# Designing a minibinder against a YezG family immunity protein

The target was a YezG family immunity protein from Veillonella.

Target sequence: VLAKNYTAIDKAFKLKHKSLESELEKHYNKVAKSIYKLTPLNWHHAKLHFDMNIDNPSVELLVYKTEDDSYITKYVENNDEEPAIISEVMYDLKNEILAMIETFKFYNQNPFSGLVYTLTFNGEVSLELTYGDK

Starting binder, 93 residues: MSSPPYSLTEEELERMIREAEERFGARVEVERDGKELVVIYHFPDGGTLIIYYEIDDEGRLVITRVIFRNLKSLIRFFELMAFLEEFEEERRQ

In silico complex, binder last:
């Protein structure tokens, strides 16, 4: 009985996995679209930093002109001197990462406590997930 | 402790590595530096998955960071974690 159930469990997991990939692709694309609203004409890559704490998740976006680590622009929440459009984009970015966390939970994946999403001018994405306290 | 850590035994890591090798054709490197362990999965399609562990006082491997460049590598990570959870639950019966 248990041996036969392993095959059925494996098949169901693979079907669920295709849906998870589709949902994560939607998250990836929405994050990229929002970042592009804030990048200048001459940029190399942008890093979105998300940090979860119990009651106060936060985001910041760093935009880089070259491959080195010298950023040219930093967007944060809570900066009253930013134009309203920047605050709207930062809010969208935070909510999309929170939605990604809910997608992880829905598919029984442990949610991350931190994330760095890196978008390069040519459309390439890389992701670093952090787990643990904070 | 308040929340349970996302952790593995050494046996679970060995099974995870074997599963990655058998299912995904991965070539796997393991690097240890004191209480830190890094496992690097190289997939045939050129993707990589890097998992960082902190080794706790009881010798368990607690995942602290996961790095990847493409969505497929993240899905493979999820498949490996689900593999461990389902097989360990079945064994405990």
């Amino acid at each position: 009985v248990l041996a036969k159930n392993y095959t059925a469990i494996d098949k169901a997991f693979k079907l669920k996995h295709k849906s998870l990939e589709s949902e994560l692709e939607k998250h990836y694309n929405k994050v990229a679209k929002s970042i592009y609203k804030l990048t200048p004409l001459n940029w190399h890559h942008a890093k979105l930093h998300f940090d979860m704490n119990i009651d106060n998740p936060s985001v910041e976006l760093l935009v880089y002109k070259t491959e080195d680590d010298s950023y040219i622009t930093k967007y944060v929440e809570n900066n009253d001197e930013e134009p309203a459009i920047i605050s709207e984009v930062m809010y969208d970015l935070k909510n999309e990462i929170l939605a990604m966390i809910e997608t992880f939970k829905f598919y029984n994946q442990n949610p991350f406590s931190g994330l760095v999403y890196t978008l390069t001018f040519n459309g390439e994405v890389s992701l670093e997930l952090t787990y643990g306290d904070k | 402790m308040s929340s349970p850590p996302y952790s593995l035994t050494e046996e679970e890591l060995e099974r995870m590595i074997r599963e990655a090798e058998e299912r995904f054709g991965a070539r796997v490197e393991v690097e240890r530096d004191g209480k830190e362990l890094v496992v690097i999965y190289h997939f045939p399609d050129g993707g990589t998955l890097i998992i960082y562990y902190e080794i706790d006082d009881e010798g368990r491997l607690v995942i602290t960071r996961v790095i990847f460049r493409n969505l497929k590598s993240l899905i493979r990570f999820f498949e490996l974690m689900a593999f461990l959870e389902e097989f360990e639950e079945e064994r405990r019966q």

All structures and outcomes here were computed, and none was checked by experiment.

## The strand pairing and helix 2

The first variant changed the binder from F to W at position 68, R to K at 69, N to D at 70 and E to K at 86, and was predicted to impair binding severely. In the starting design, F68 in strand 4 made backbone hydrogen bonds with target L127 and lay against L127 and L129; the other mutated residues had little or no contact. Tryptophan may have been too bulky there, but the variant could not be docked reliably.

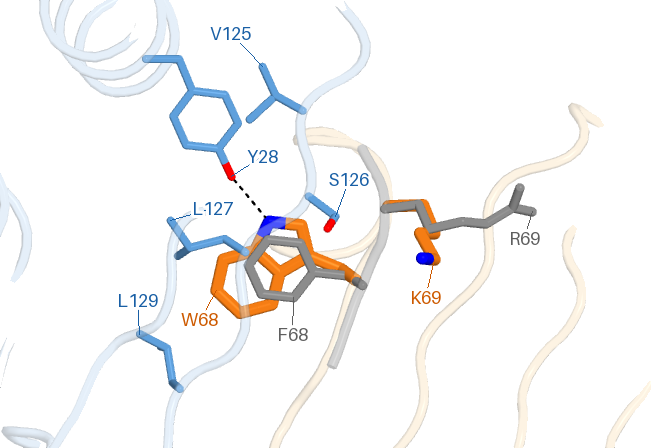
F to W at 68 and R to K at 69 near target Y28, V125, S126, L127 and L129, with old side chains gray, new ones orange and target residues blue. Dashes in these pictures mark polar contacts in a single prediction; the text goes by what most predictions agree on, which may be fewer bonds.

Mutating Y to W at position 6, L to N at 71, E to N at 79 and E to L at 85 was expected to reduce affinity. On the binder's helix 2, L71 had rested on target L24, E25 and Y28, a largely greasy patch that asparagine probably suited poorly, while E79 had hydrogen-bonded to target H17. The variant's placement was too uncertain to show which contacts survived.

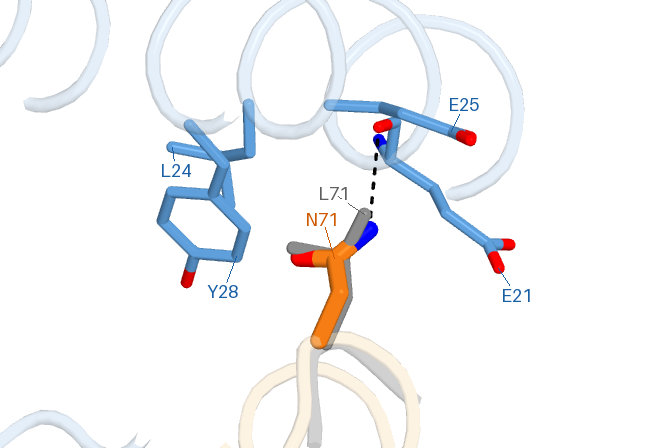
L to N at 71, with target E21, L24, E25 and Y28.

A variant with V to P at position 66, F to Y at 68, L to P at 74 and F to Y at 78 was far less likely to bind, by the model. No dependable complex emerged. Proline lacks an amide hydrogen, so it plausibly disrupted both the backbone pairing of binder V66 with target L129 and the helix at L74, which had touched target F104.

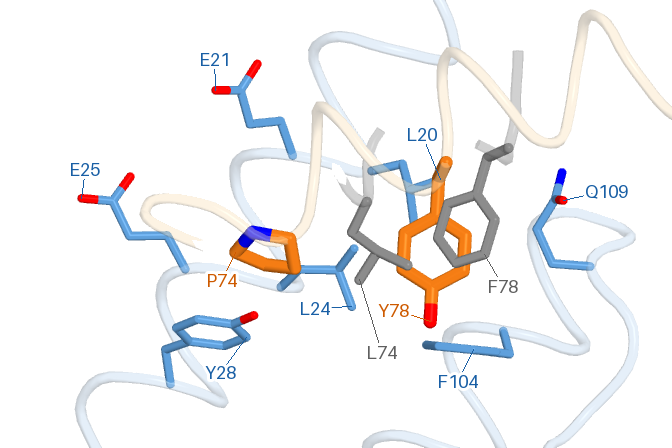
F to Y at 78 and L to P at 74, overlaid on the earlier pose, with target L20, E21, L24, E25, Y28, F104 and Q109.

Next came R to M at position 65, F to R at 68, L to A at 71 and F to L at 87, predicted to be strongly deleterious. Methionine could not keep the salt bridge from binder R65 to target E128, arginine put a charge where F68 had met leucines, and alanine shortened L71. Any of these could have mattered, as the binding mode was again unresolved.

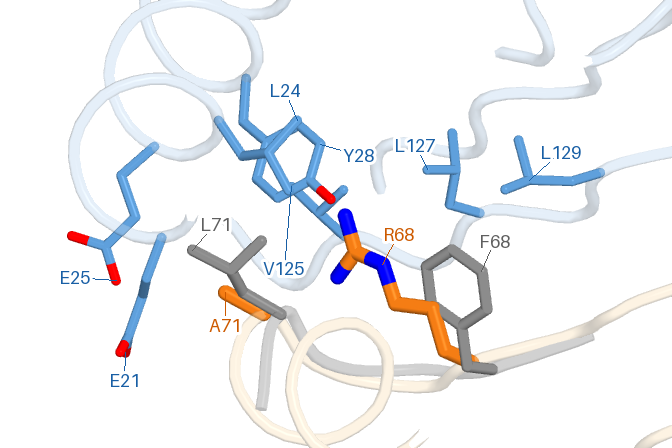
F to R at 68 and L to A at 71, with target E21, L24, E25, Y28, V125, L127 and L129.

With R to E at position 23, I to F at 63, F to L at 68 and F to Y at 78, the binder was predicted to bind more weakly. L68 kept the strand contacts and F63 reached target Y131, but the salt bridge from position 23 to target D10 vanished. Y78 traded target Q109 for L24, the binder shifted, and its L71 and I75 lost target L24 and L20 respectively.

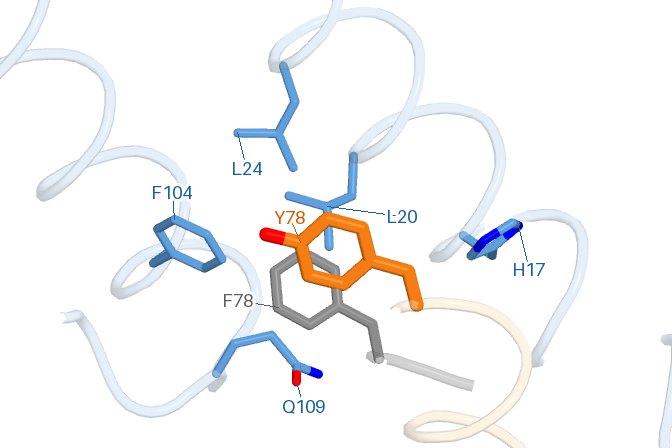
F to Y at 78, with target H17, L20, L24, F104 and Q109.

The combination of F to V at position 68, I to M at 75 and A to F at 82 was expected to enhance affinity greatly. Where A82 had reached only target F13, F82 spread across I9, A12, F13, K16 and H17. M75 exchanged target H17 for F13 while keeping L20 and E21, and V68 kept its backbone pairing but lost L129. Fuller burial around target F13 was a likely explanation, although no mutation was tested alone. This variant replaced the starting design as the incumbent.

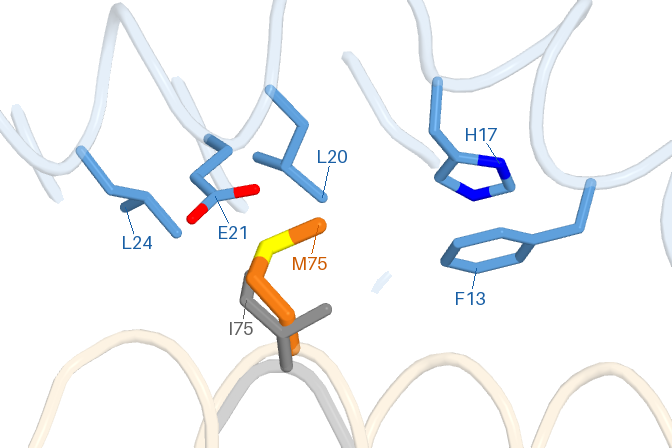
I to M at 75, with target F13, H17, L20, E21 and L24.

## The N-terminal segment and both binder helices

Changing S to L at position 2, P to K at 5, R to E at 18 and E to F at 19 was predicted to improve binding. The contacts hardly explained why. Binder L2 only grazed target N108, K5 brushed N110 as the proline had, and neither E18 nor F19 held a stable contact. Farther away, binder F78 picked up target L24. All four mutations were carried forward.

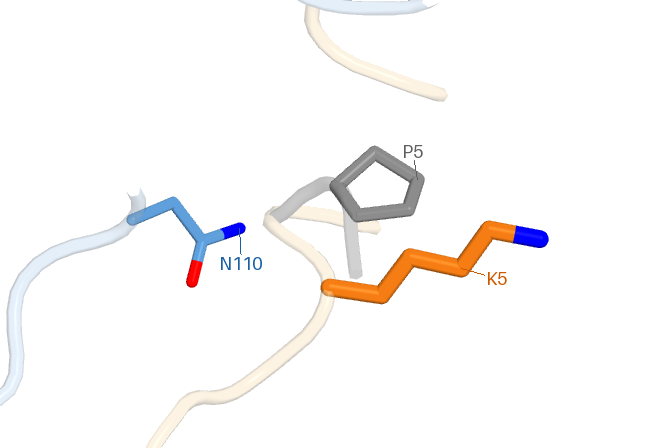
P to K at 5, with target N110.

The model made binding much less likely after P to A at position 4, R to E at 69, M to Q at 75 and F to Y at 77. Binder M75 had lain against target H17, L20 and E21, whereas Q75 kept only E21, suggesting that a polar amide covered this surface poorly. The binder's N-terminal loop also lost hydrogen bonds, from the backbone at position 4 to target N110 and from Y6 to target Q109.

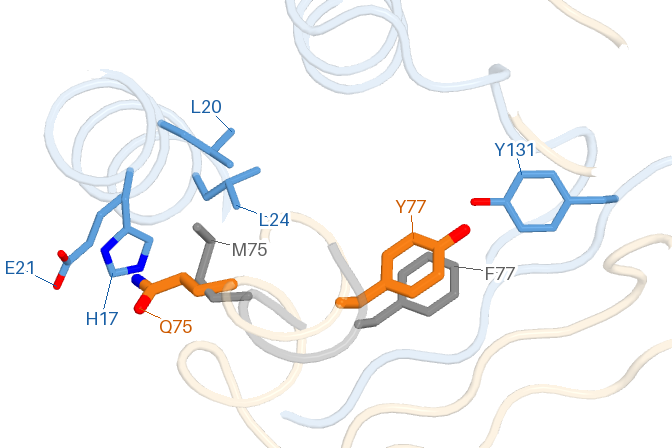
M to Q at 75 and F to Y at 77, with target H17, L20, E21, L24 and Y131.

Introducing M to S at position 1, I to V at 67, R to S at 69 and E to V at 86 was predicted to be beneficial. Binder E86 had touched target I9; V86 added L2 and A3, and binder E90 now met target V1. The other mutated positions changed little in their contacts, so a nonpolar side chain facing the target's hydrophobic N-terminus was the most plausible contributor. The variant became the incumbent.

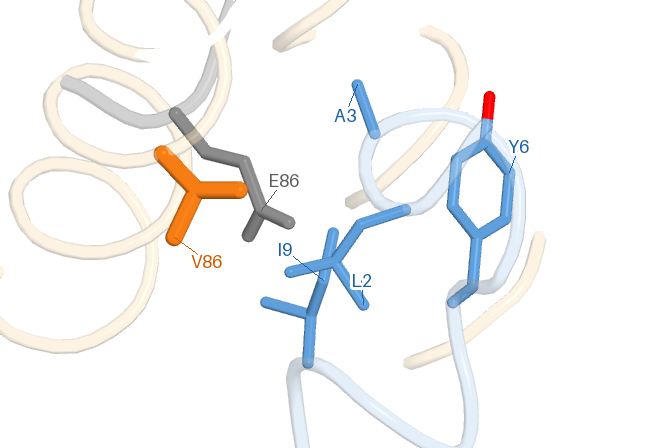
E to V at 86, with target L2, A3, Y6 and I9.

The mutations F to Q at position 19, R to Y at 23 and R to H at 65 were predicted to be neutral, and the incumbent stayed. Y23 still lay against target Y6 and D10, replacing the salt bridge to D10 with a hydrogen bond. Q19 lost target I9, and H65 left E128 for T130. Neither salt bridge seemed indispensable, though new contacts from the binder's N-terminal loop to target P111 and S113 may have compensated.

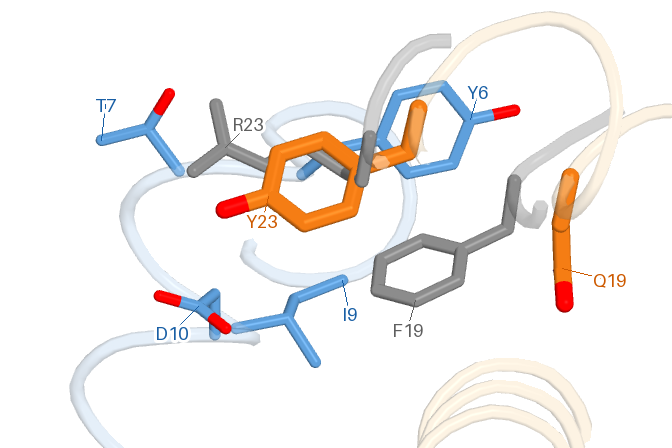
R to Y at 23 and F to Q at 19, with target Y6, T7, I9 and D10.

## The helix 2 face around target F13

Affinity was expected to fall with L to V at position 71, F to L at 77, F to I at 82 and F to Y at 87. I82 retained only target F13 from the broad patch that F82 had covered, V71 no longer reached target E21, and Y87 lost target A3. The shorter, beta-branched side chains at 71 and 82 probably filled the surface less well.

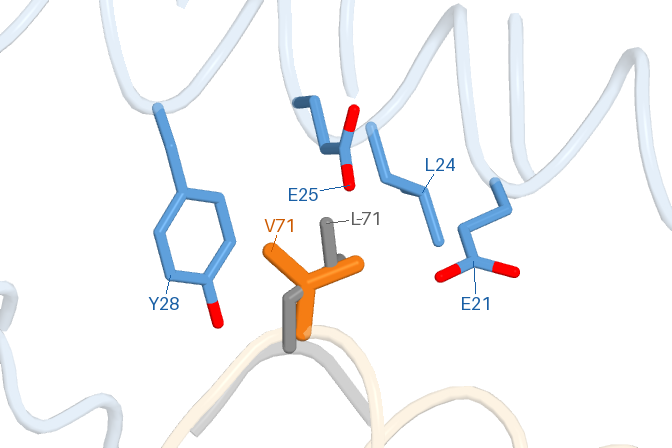
L to V at 71, with target E21, L24, E25 and Y28.

A variant carrying I to A at position 63, F to H at 78, M to L at 81 and F to I at 82 was predicted to bind far more weakly. H78 hydrogen-bonded to target Q109 but gave up F13 and L24, and I82 again held only F13. Positions 63 and 81 stayed marginal. The added hydrogen bond apparently could not make up for the lost nonpolar packing.

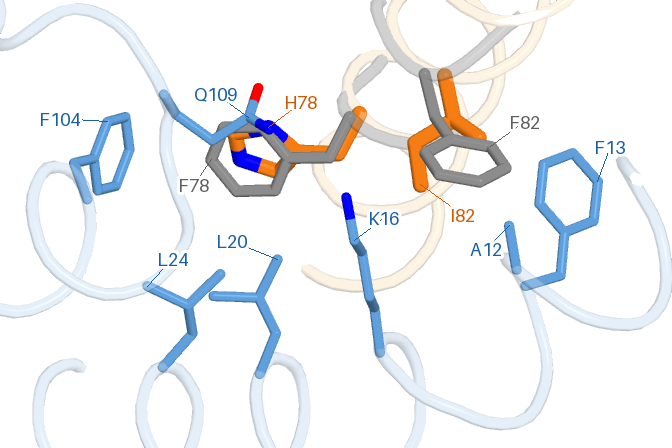
F to H at 78 and F to I at 82, with target A12, F13, K16, L20, L24, F104 and Q109.

Together, R to K at position 23, I to E at 63, K to Q at 72 and F to R at 82 were expected to reduce affinity sharply. R82 touched only target F13, so length seemed no substitute for an aromatic ring, and its charge may have sat badly near target K16. K23 kept none of the arginine's contacts with target Y6, T7 and D10, and Q72 lost the salt bridge to target E21.

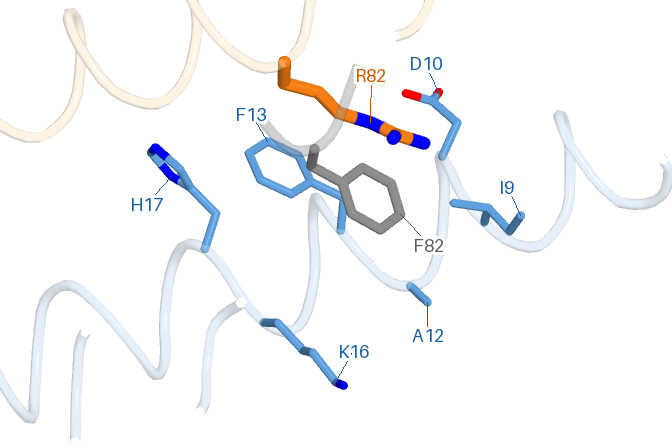
F to R at 82, with target I9, D10, A12, F13, K16 and H17.

Mutating R to F at position 65, V to N at 66, M to E at 75 and F to Q at 78 was predicted to impair binding heavily. The model found no credible arrangement for the pair. Binder V66 had rested on target Y131, and M75 and F78 on F13 and L20, so polar groups probably undermined both the strand and the helix contacts. E75 may also have been repelled by target E21.

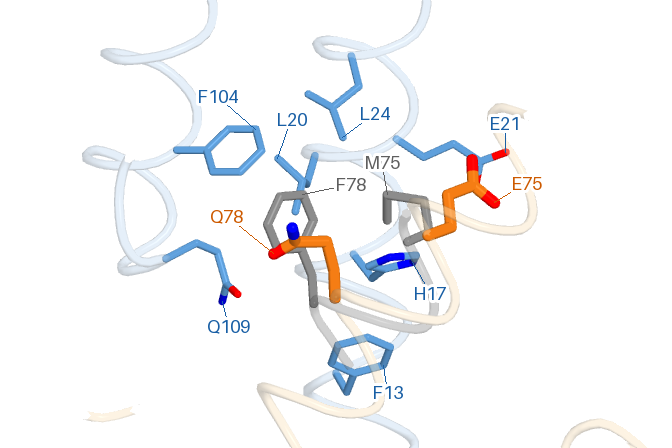
F to Q at 78 and M to E at 75, with target F13, H17, L20, E21, L24, F104 and Q109.

## Aromatic positions across the interface

With K to L at position 5, Y to K at 6, R to F at 23 and F to Y at 78, the binder was less likely to bind, by the model. Its loop lost hydrogen bonds to target N108, Q109 and N110, and K6 left Y131, although L5 reached it. F23 lay against target D10 but could not hydrogen-bond to it. Y78 lost target L20 and L24, perhaps because its hydroxyl fitted poorly among nonpolar neighbours.

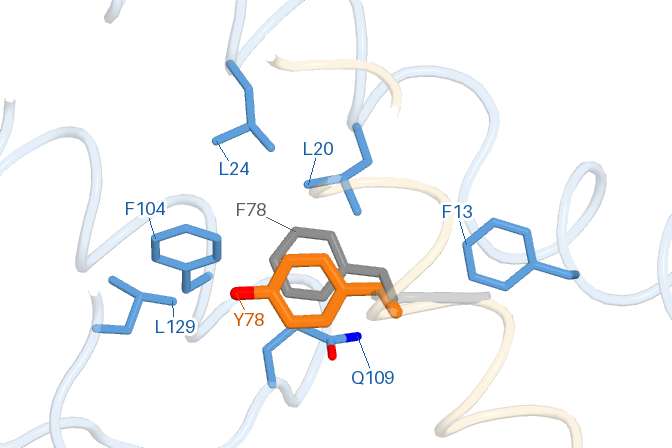
F to Y at 78, with target F13, L20, L24, F104, Q109 and L129.

Predicted affinity was essentially unchanged by E to A at position 79, F to Y at 82, F to L at 83 and E to Q at 90, which were not kept. Y82 covered the same target residues as F82, consistent with either ring fitting. A79 removed a like-charge approach to target D10, while L83 lost target Y6 and Q90 lost hydrogen bonds to the backbone of target L2 and A3. Gains and losses may have cancelled.

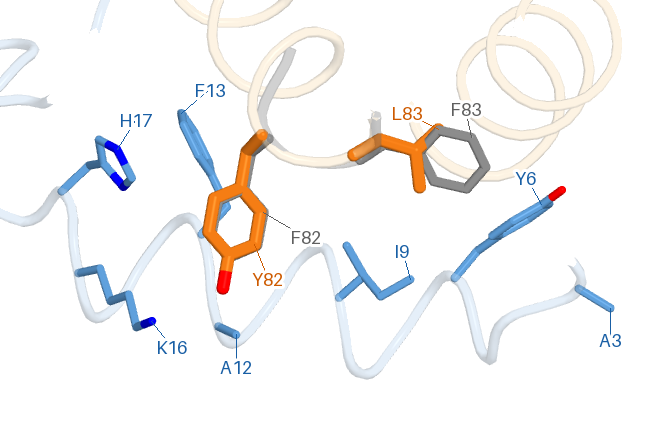
F to Y at 82 and F to L at 83, with target A3, Y6, I9, A12, F13, K16 and H17.

The set of E to L at position 22, T to W at 64, L to Y at 71 and F to L at 83 was predicted to be neutral, leaving the incumbent in place. Y71 kept the leucine's contacts and added a hydrogen bond to target E25, though binder K72 lost its salt bridge to E21. W64 preserved the backbone pairing with target Y131, L22 still touched target Y6, and L83 again kept only I9.

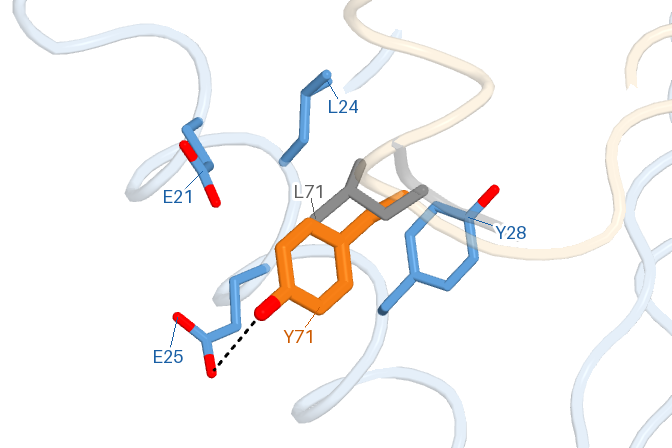
L to Y at 71, with target E21, L24, E25 and Y28.

## The whole interface

The best design was the ninth variant, which also carried the mutations of the sixth and seventh. It had a confidently modelled interface and was predicted to bind far more tightly than the start.

Final binder: SLSPKYSLTEEELERMIEFAEERFGARVEVERDGKELVVIYHFPDGGTLIIYYEIDDEGRLVITRVVVSNLKSLMRFFELMFFLEVFEEERRQ

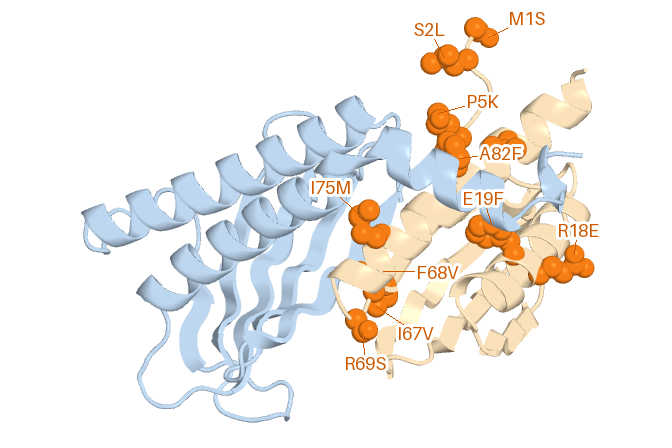
The final complex, with the target pale blue, the binder pale orange and side chains that differ from the start as orange spheres.

Because mutations always came in groups, each positional preference was an inference. The predictions favored a binder that paired its backbone at 64, 66 and 68 with target Y131, L129 and L127, with compact valines at 66 and 68. Along helix 2, they favored leucine or tyrosine at 71 against target L24 and Y28, methionine at 75 and phenylalanine at 78 over F13 and L20, an aromatic ring at 82 spanning I9 to H17, and valine at 86 against the target's N-terminus.

At the rim, the model favored binder K5 and Y6 along target N108 to N110, and arginine or tyrosine at 23 to pack on and hydrogen-bond with target D10. Binder positions 22, 64, 65 and 83 showed some latitude. The predictions argued against proline within strand 4 or helix 2, a short side chain at 71, polar replacements at 75 or 78 (including tyrosine at 78), and giving up the ring at 82.